Engineer: The target is thioredoxin 2 from Pseudomonadota: MDTLRQIVCTGCGVANRIAAGKDTTAARCGQCHTLLVTGAPVDVDDTAFANHLKHTKGPVLVDVWAPWCGPCRTMAPHFAQAARDFAGQAVFLKLDADRNGAPARLGVRGIPALILFNDGNEIARQAGVMTSAAVGAWIRSSLPSATSRTQP

The starting binder is a nanobody: QVQLQESGGGLVQAGGSLRLSCAASGSDVDDAALGWYRQAPGKEREFVATIGRERFRDYADSVKGRFTISRDNAKNTVYLQMNSLKPEDTAVYYCAVLQGYDFDDVSSVDYWGQGTQVTVSS

This is the structural model for those sequences.
């Protein structure tokens, strides 16, 4: 998978472009100077979620969850491990369905639900608990392969 | 231990309205999602509506726009306002405590109420 080239700072919300060949995992926000890549899921509300979708160039994976959801708590450590494994390659967001409206607008009928966006467009979704290995395999199988690079 | 007590069922003419209530008690209920299911004669139990603690709400397609679920967290009571009732809404309505895995799958329900009958005459 390619590294991200435009991502939203989790500290201040500003979009940052990262030059080709630069180590994305070492990049800092041009405005607030925090690291752009933490290797951890980011808790977002409706506004931050929309901002990530609008400005991230590349994969964004969202875990739609709620505090009362037992299976969601089982999912959380697997989602966190996948976020570490894909650090700099995909953005991992957590969106609380009980505090936000976007899950209903997305038509989420059960949780946990994982939804994969690429360049702001939904490309896949999966319901239910997944291991970190399954999440990783699912991301790779859902994204355009390296062979799609022959026709950029 | 969870107890669910439904009320508000009855007989109503088509086009009419009813409001169902379900008082929930038990420590697991304070943070739980709650919901309504129904079972018509000769049919399987089906999802009607669910509500989280704050904003989360979901409805079966057949009831969207006609039914409204609401919750009073101080009383741990969930309500189902049923407007524009049709004969096909006739069923036993069950209050439920939900895990939220797959609302259409009744195996995801942790606790059931005893049910309250709703009959819609034509």
């Amino acid at each position: 998978m390619d590294t991200l080239r435009q991502i939203v700072c989790t500290g201040c919300g500003v979009a940052n472009r990262i030059a080709a060949g630069k180590d994305t995992t070492a990049a800092r926000c041009g405005q607030c100077h925090t690291l752009l890549v933490t290797g951890a899921p980011v808790d977002v509300d409706d506004t931050a979620f929309a901002n990530h979708l609008k400005h991230t160039k590349g994969p964004v994976l969202v875990d739609v969850w709620a505090p009362w959801c037992g299976p969601c708590r089982t999912m959380a450590p697997h989602f966190a491990q996948a976020a570490r494994d894909f650090a700099g390659q995909a953005v991992f967001l957590k969106l609380d369905a009980d505090r936000n409206g976007a899950p209903a607008r997305l038509g989420v009928r059960g949780i946990p639900a994982l939804i994969l966006f690429n360049d702001g467009n939904e490309i896949a979704r999966q319901a239910g608990v997944m291991t970190s290995a399954a999440v990783g395999a699912w991301i790779r199988s859902s994204l355009p392969s390296a062979t799609s690079r022959t026709q950029p | 231990q969870v107890q669910l007590q439904e009320s508000g069922g009855g007989l109503v003419q088509a086009g009419g309205s009813l409001r169902l209530s379900c008082a929930a008690s038990g420590s697991d209920v304070d943070d739980a999602a709650l919901g309504w299911y129904r079972q018509a004669p000769g049919k399987e139990r089906e999802f009607v509506a669910t509500i989280g603690r704050e904003r989360f709400r979901d409805y079966a397609d057949s009831v969207k726009g006609r039914f409204t679920i609401s919750r009073d967290n101080a009383k741990n009571t969930v309500y189902l306002q049923m407007n524009s009732l049709k004969p096909e809404d006739t069923a036993v309505y069950y209050c439920a405590v939900l895990q939220g895995y797959d609302f259409d799958d009744v195996s995801s329900v942790d606790y059931w109420g005893q049910g309250t009958q709703v009959t819609v005459s034509s």

Where does it sit?

Analyst: Its CDR2 lies along the target's W68 and the A97 to N100 loop, while CDR3 reaches the target's P71, R109 and G110. Numbering runs sequentially along each chain, without an antibody scheme. Nothing here is measured in a lab; structures and outcomes alike are computed predictions. Each variant is compared with the parent, the best design so far.

Engineer: Binder F56, in CDR2, rests against target W68, A97 and D98, and its backbone hydrogen-bonds to D98. Is the F56->S variant a weaker or stronger partner?

Analyst: Much weaker, the prediction says. No reliable bound arrangement emerges. Serine probably leaves too much of that surface uncovered.

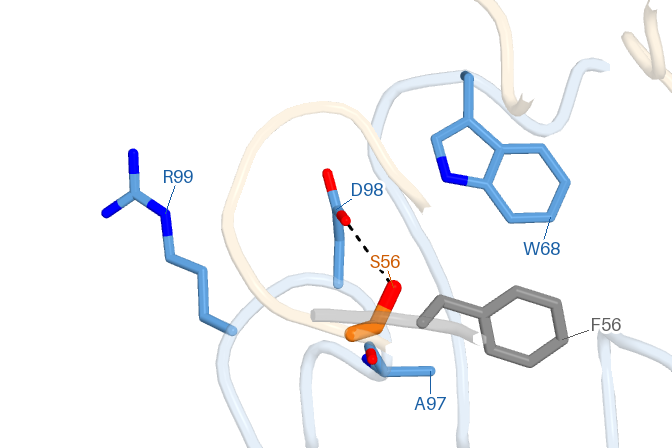
F56->S near target W68, A97 and D98, with the old side chain gray, the new one orange and target residues blue. Only one of the repeated predictions is pictured each time, with dashes for its possible hydrogen bonds; the text counts only contacts that most of the models share.

Engineer: Binder F103, in CDR3, lies against target R109 and G110. Tell me whether F103->Y leaves binding better or worse.

Analyst: Worse, as modelled. Tyrosine keeps touching R109 and hydrogen-bonds to its backbone, and binder Y59 gains a backbone bond to R109, but the G110 contact goes. The close nonpolar fit may be worth more than the added bonds.

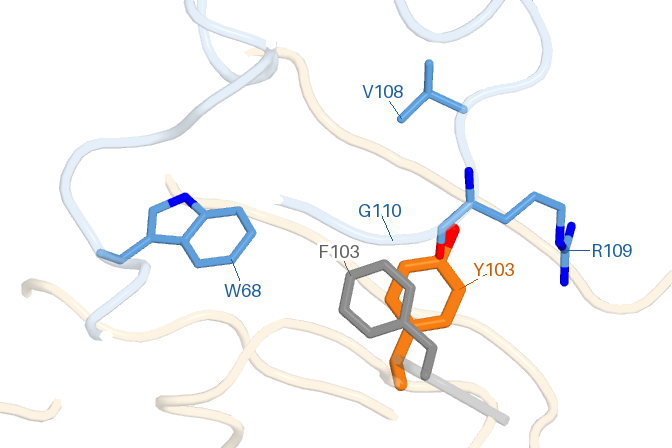
F103->Y beside target R109 and G110.

Engineer: Binder D58, in CDR2, touches target R109 and forms a salt bridge with it. Any binding penalty from D58->R?

Analyst: None predicted, and no bonus either. Arginine still touches R109, now putting two positive charges together. That tolerance suggests the salt bridge contributes little.

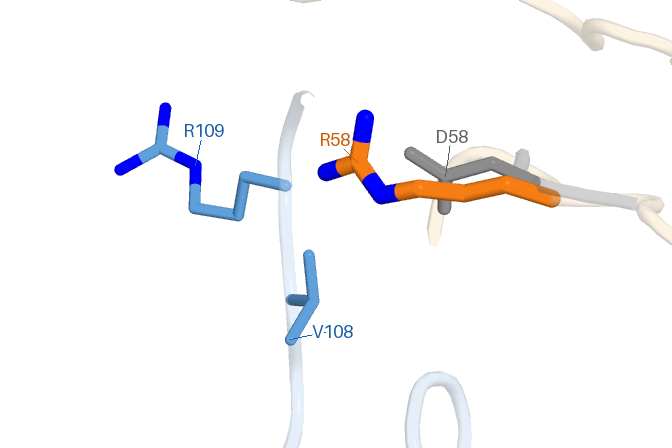
D58->R beside target V108 and R109.

Engineer: Back at binder F56, against target W68, A97 and D98, does F56->K make a weaker or stronger partner?

Analyst: Far weaker, by prediction, with no trustworthy placement on the target. Lysine is long, but its charged tip probably suits this spot poorly, even with the acidic D98 nearby.

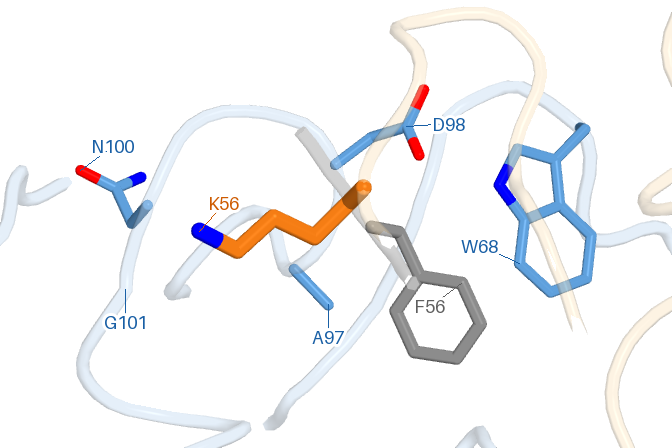
F56->K near target W68, A97 and D98.

Engineer: Binder Y59, in CDR2, only grazes target R109. Is binding better or worse with Y59->N?

Analyst: Neither; predicted binding looks about equal. Asparagine grazes R109 too, so the ring seems to add little.

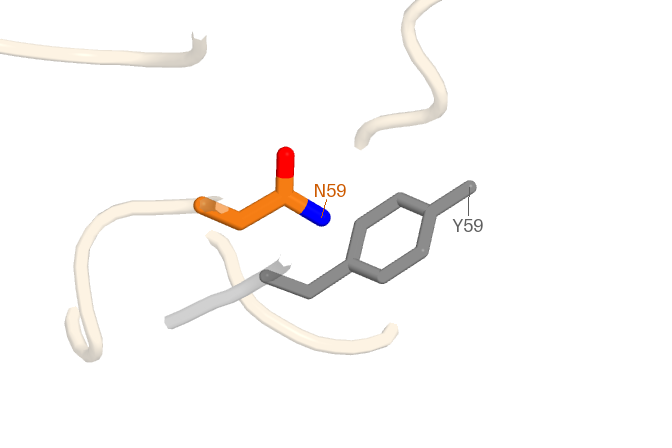
Y59->N, with no target residue close enough to be drawn.

Engineer: Binder R53, in CDR2, hydrogen-bonds through its backbone to target D98. Any penalty from R53->T?

Analyst: No computed penalty, and no gain. Threonine keeps that bond and adds another to D98. The backbone contact, common to both, may be what matters.

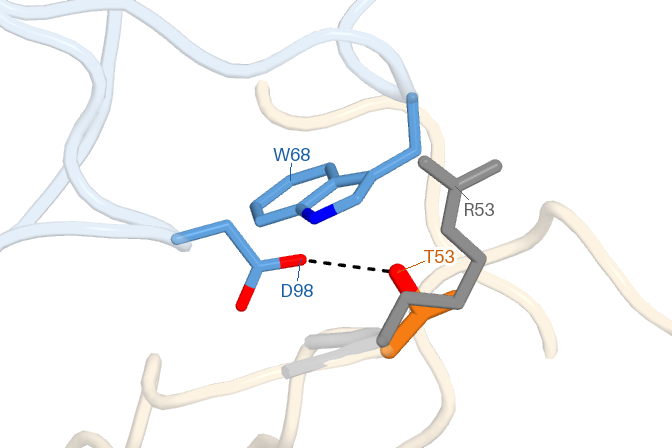
R53->T near target W68 and D98.

Engineer: Binder D31, in CDR1, just brushes target W68. Is the D31->N variant weaker or stronger?

Analyst: Apparently neither, in the prediction. Asparagine stays equally marginal, and binder K64 comes near the like-charged target R109. Charge at this edge position seems unimportant.

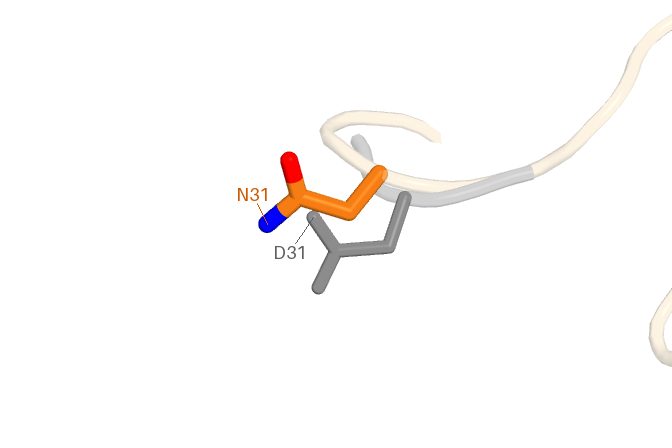
D31->N, with no target residue near enough to be shown.

Engineer: Binder Y101, in CDR3, leans on target P71 and G128. Tell me whether Y101->R binds better or worse.

Analyst: Predicted binding is about level. Those contacts give way to a backbone-to-backbone hydrogen bond with target I111, perhaps an even trade.

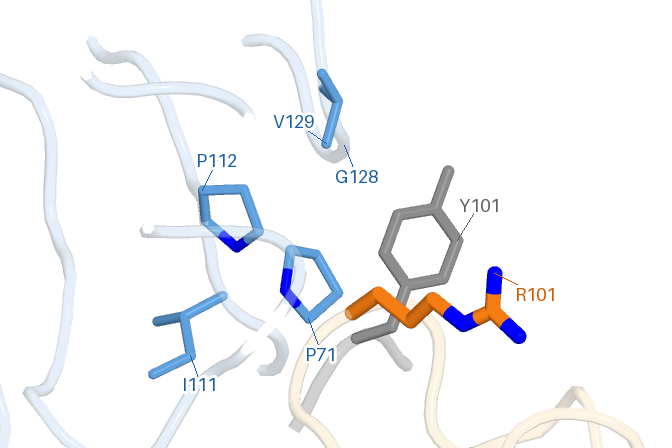
Y101->R near target P71, I111 and G128.

Engineer: Binder R55, in CDR2, forms a salt bridge with target D46, lies along D98, R99 and N100, and makes backbone hydrogen bonds to D98. Any penalty from R55->I?

Analyst: None; it's a predicted bonus, and this variant becomes the parent. Isoleucine keeps the backbone bonds and the contacts along the loop. The D46 bridge goes, as does one between binder E54 and target R99. A compact hydrophobic side chain may cover the loop more cheaply than a flexible arginine, and exposed salt bridges often yield little in water.

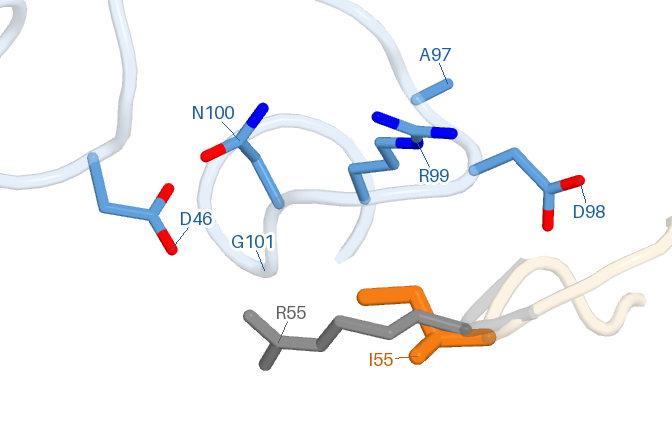
R55->I near target D46, D98, R99 and N100.

Engineer: In that parent, binder D58 still touches and pairs with target R109. Does D58->V give a weaker or stronger partner?

Analyst: Stronger, the modelling suggests, so the parent now carries R55->I + D58->V. Valine touches R109 without a salt bridge, and binder R53 gains contact with target W68. Since both charges performed alike earlier, the benefit may come from a nonpolar group meeting the hydrocarbon stretch of R109.

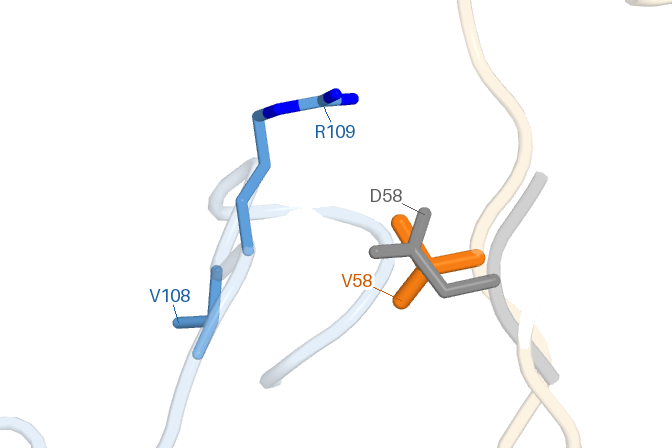
D58->V beside target V108 and R109.

Engineer: Binder F56 still sits against target W68, A97 and D98. Is binding better or worse with F56->H?

Analyst: Worse, by prediction. Histidine keeps W68, D98 and the backbone bond but loses A97, and binder V58 loses contact with target R109. A smaller, more polar ring seems only a partial replacement.

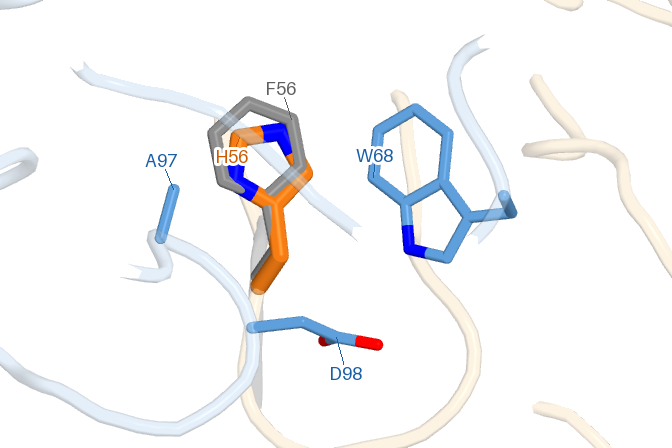
F56->H near target W68, A97 and D98.

Engineer: Starting from those same phenylalanine contacts, any penalty from F56->V?

Analyst: Yes, a large predicted penalty, and the complex no longer takes a dependable shape. Being hydrophobic is apparently not enough; valine is probably too short to fill the space.

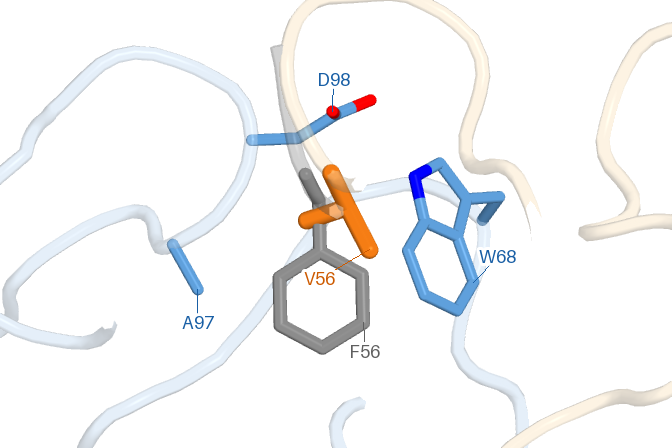
F56->V near target W68, A97 and D98.

Engineer: In the present parent, binder Y59 has a backbone hydrogen bond to target R109. Is the Y59->L variant weaker or stronger?

Analyst: Neither, as computed. Leucine keeps the bond. Together with the asparagine result, that suggests the side chain here matters little.

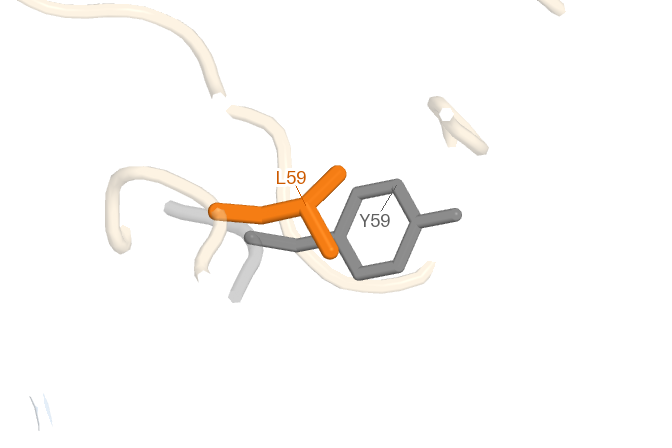
Y59->L, with no target residue within drawing distance.

Engineer: Binder G52, in CDR2, has only glancing contact with target W68 and D98. Tell me whether G52->K binds better or worse.

Analyst: Far worse, in the prediction, which finds no convincing way to seat the binder. There may be no room for a long side chain where CDR2 approaches those residues.

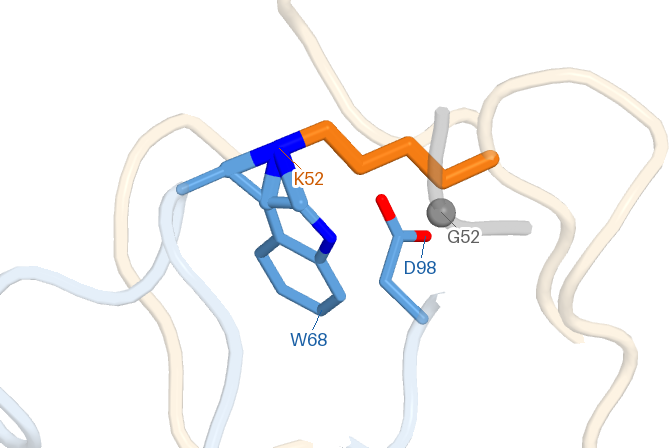
G52->K near target W68 and D98.

Engineer: At that same glycine, beside target W68 and D98, any penalty from G52->S?

Analyst: Yes, a predicted penalty. Serine touches W68 and hydrogen-bonds to D98, but its neighbors pay. Binder R53 loses its W68 contact and its backbone bond to D98, and binder I55 loses its backbone-to-backbone bond with D98. Even a small side chain seems to disturb the loop's fit.

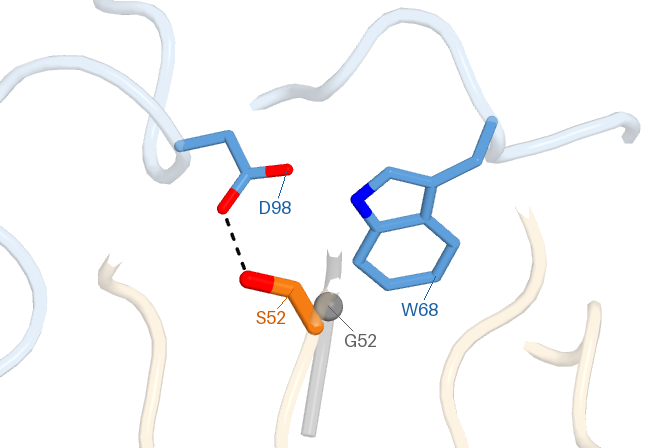
G52->S near target W68 and D98.

Engineer: And with G52->W, again replacing that light contact with target W68 and D98, is the partner weaker or stronger?

Analyst: Much weaker, as modelled, with no credible docked structure. This fits a tight space that only glycine suits, though glycine's backbone freedom could also matter.

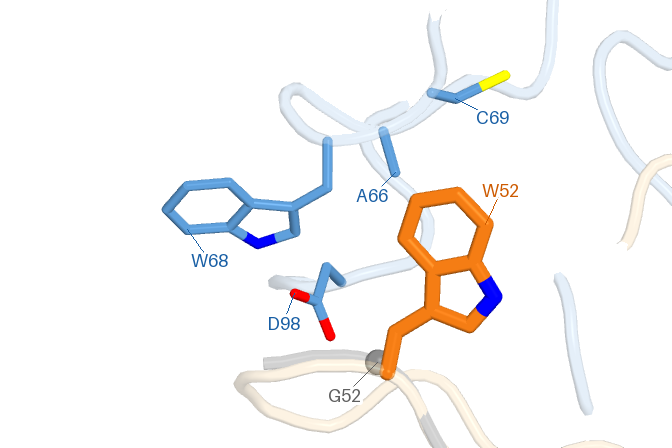
G52->W near target W68, C69 and D98.

Engineer: Binder Y101 now rests on target P71 alone. Does Y101->G leave binding better or worse?

Analyst: Far better, by prediction, and it joins R55->I + D58->V in the parent. Glycine gives up the P71 contact and makes a backbone-to-backbone hydrogen bond with target I111. Arginine made that bond in an earlier parent without a gain, so the bond alone doesn't explain this. Shedding bulk or gaining flexibility may let CDR3 settle closer.

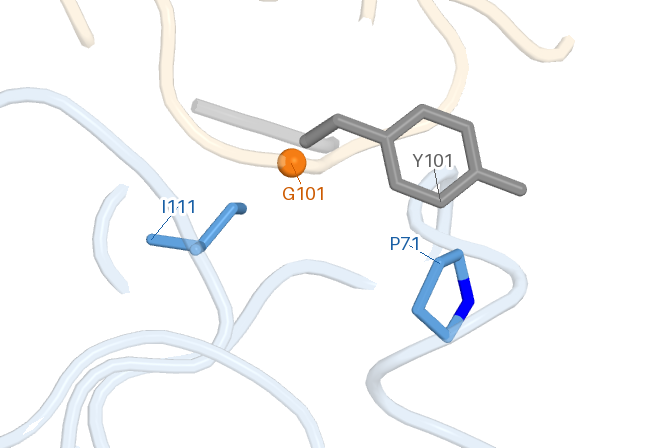
Y101->G near target P71 and I111.

Engineer: Binder F56 now touches target I111 as well as W68, A97 and D98. Any penalty from F56->L?

Analyst: None predicted, and no bonus, so phenylalanine stays. Leucine keeps W68, A97, D98 and the backbone bond. It loses I111, and the binder's framework residue F47 loses contact with target R109. At least in this parent, a sufficiently large hydrophobic side chain seems to serve without being aromatic.

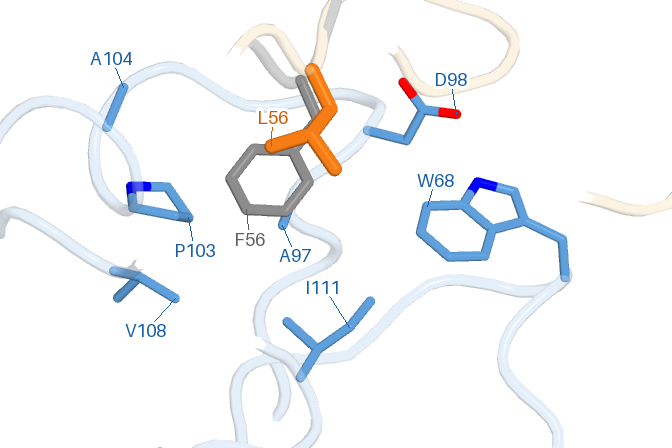
F56->L near target W68, A97, D98 and I111.

Engineer: Which design comes out best overall?

Analyst: The one with R55->I + D58->V + Y101->G. It has a confidently modelled interface and is predicted to bind far better than the start: QVQLQESGGGLVQAGGSLRLSCAASGSDVDDAALGWYRQAPGKEREFVATIGREIFRVYADSVKGRFTISRDNAKNTVYLQMNSLKPEDTAVYYCAVLQGGDFDDVSSVDYWGQGTQVTVSS

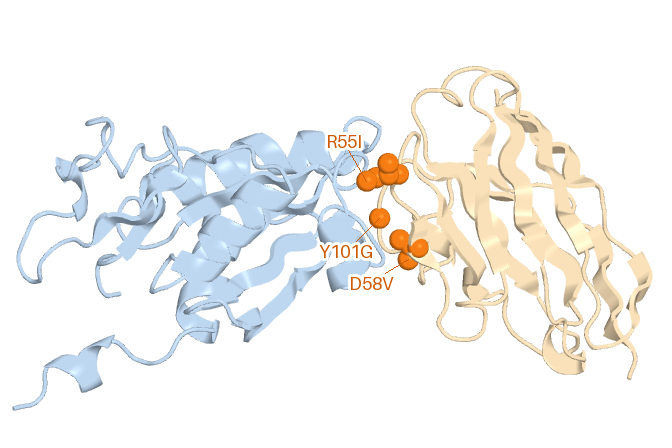
The whole final complex, with the target pale blue, the binder pale orange and the side chains that differ from the start as orange spheres.

Engineer: What does this target want from a binder?

Analyst: The predictions favor a close fit of backbone and nonpolar side chains. Around target W68, A97 and D98, they favor phenylalanine or leucine at binder position 56 and glycine at 52, with the backbone of binder residues 53 to 56 hydrogen-bonding to D98. Isoleucine at binder position 55 suits the target's D98 to N100 stretch.

Around target R109, they favor valine at binder position 58 and phenylalanine over tyrosine at 103. Binder D104 keeps its salt bridge to R109, though no variant tests its worth. Glycine is favored at binder position 101, in a CDR3 whose backbone pairs with target G70, R109 and I111. Binder positions 31, 53 and 59 tolerate the substitutions tried.

The predictions argue against a side chain at binder position 52, and against short, polar or charged residues at 56. They also caution against choosing a residue just for a salt bridge or an extra hydrogen bond, since giving up the bridges at binder positions 55 and 58 improves predicted binding, while new bonds at 52 and 103 come with a poorer result.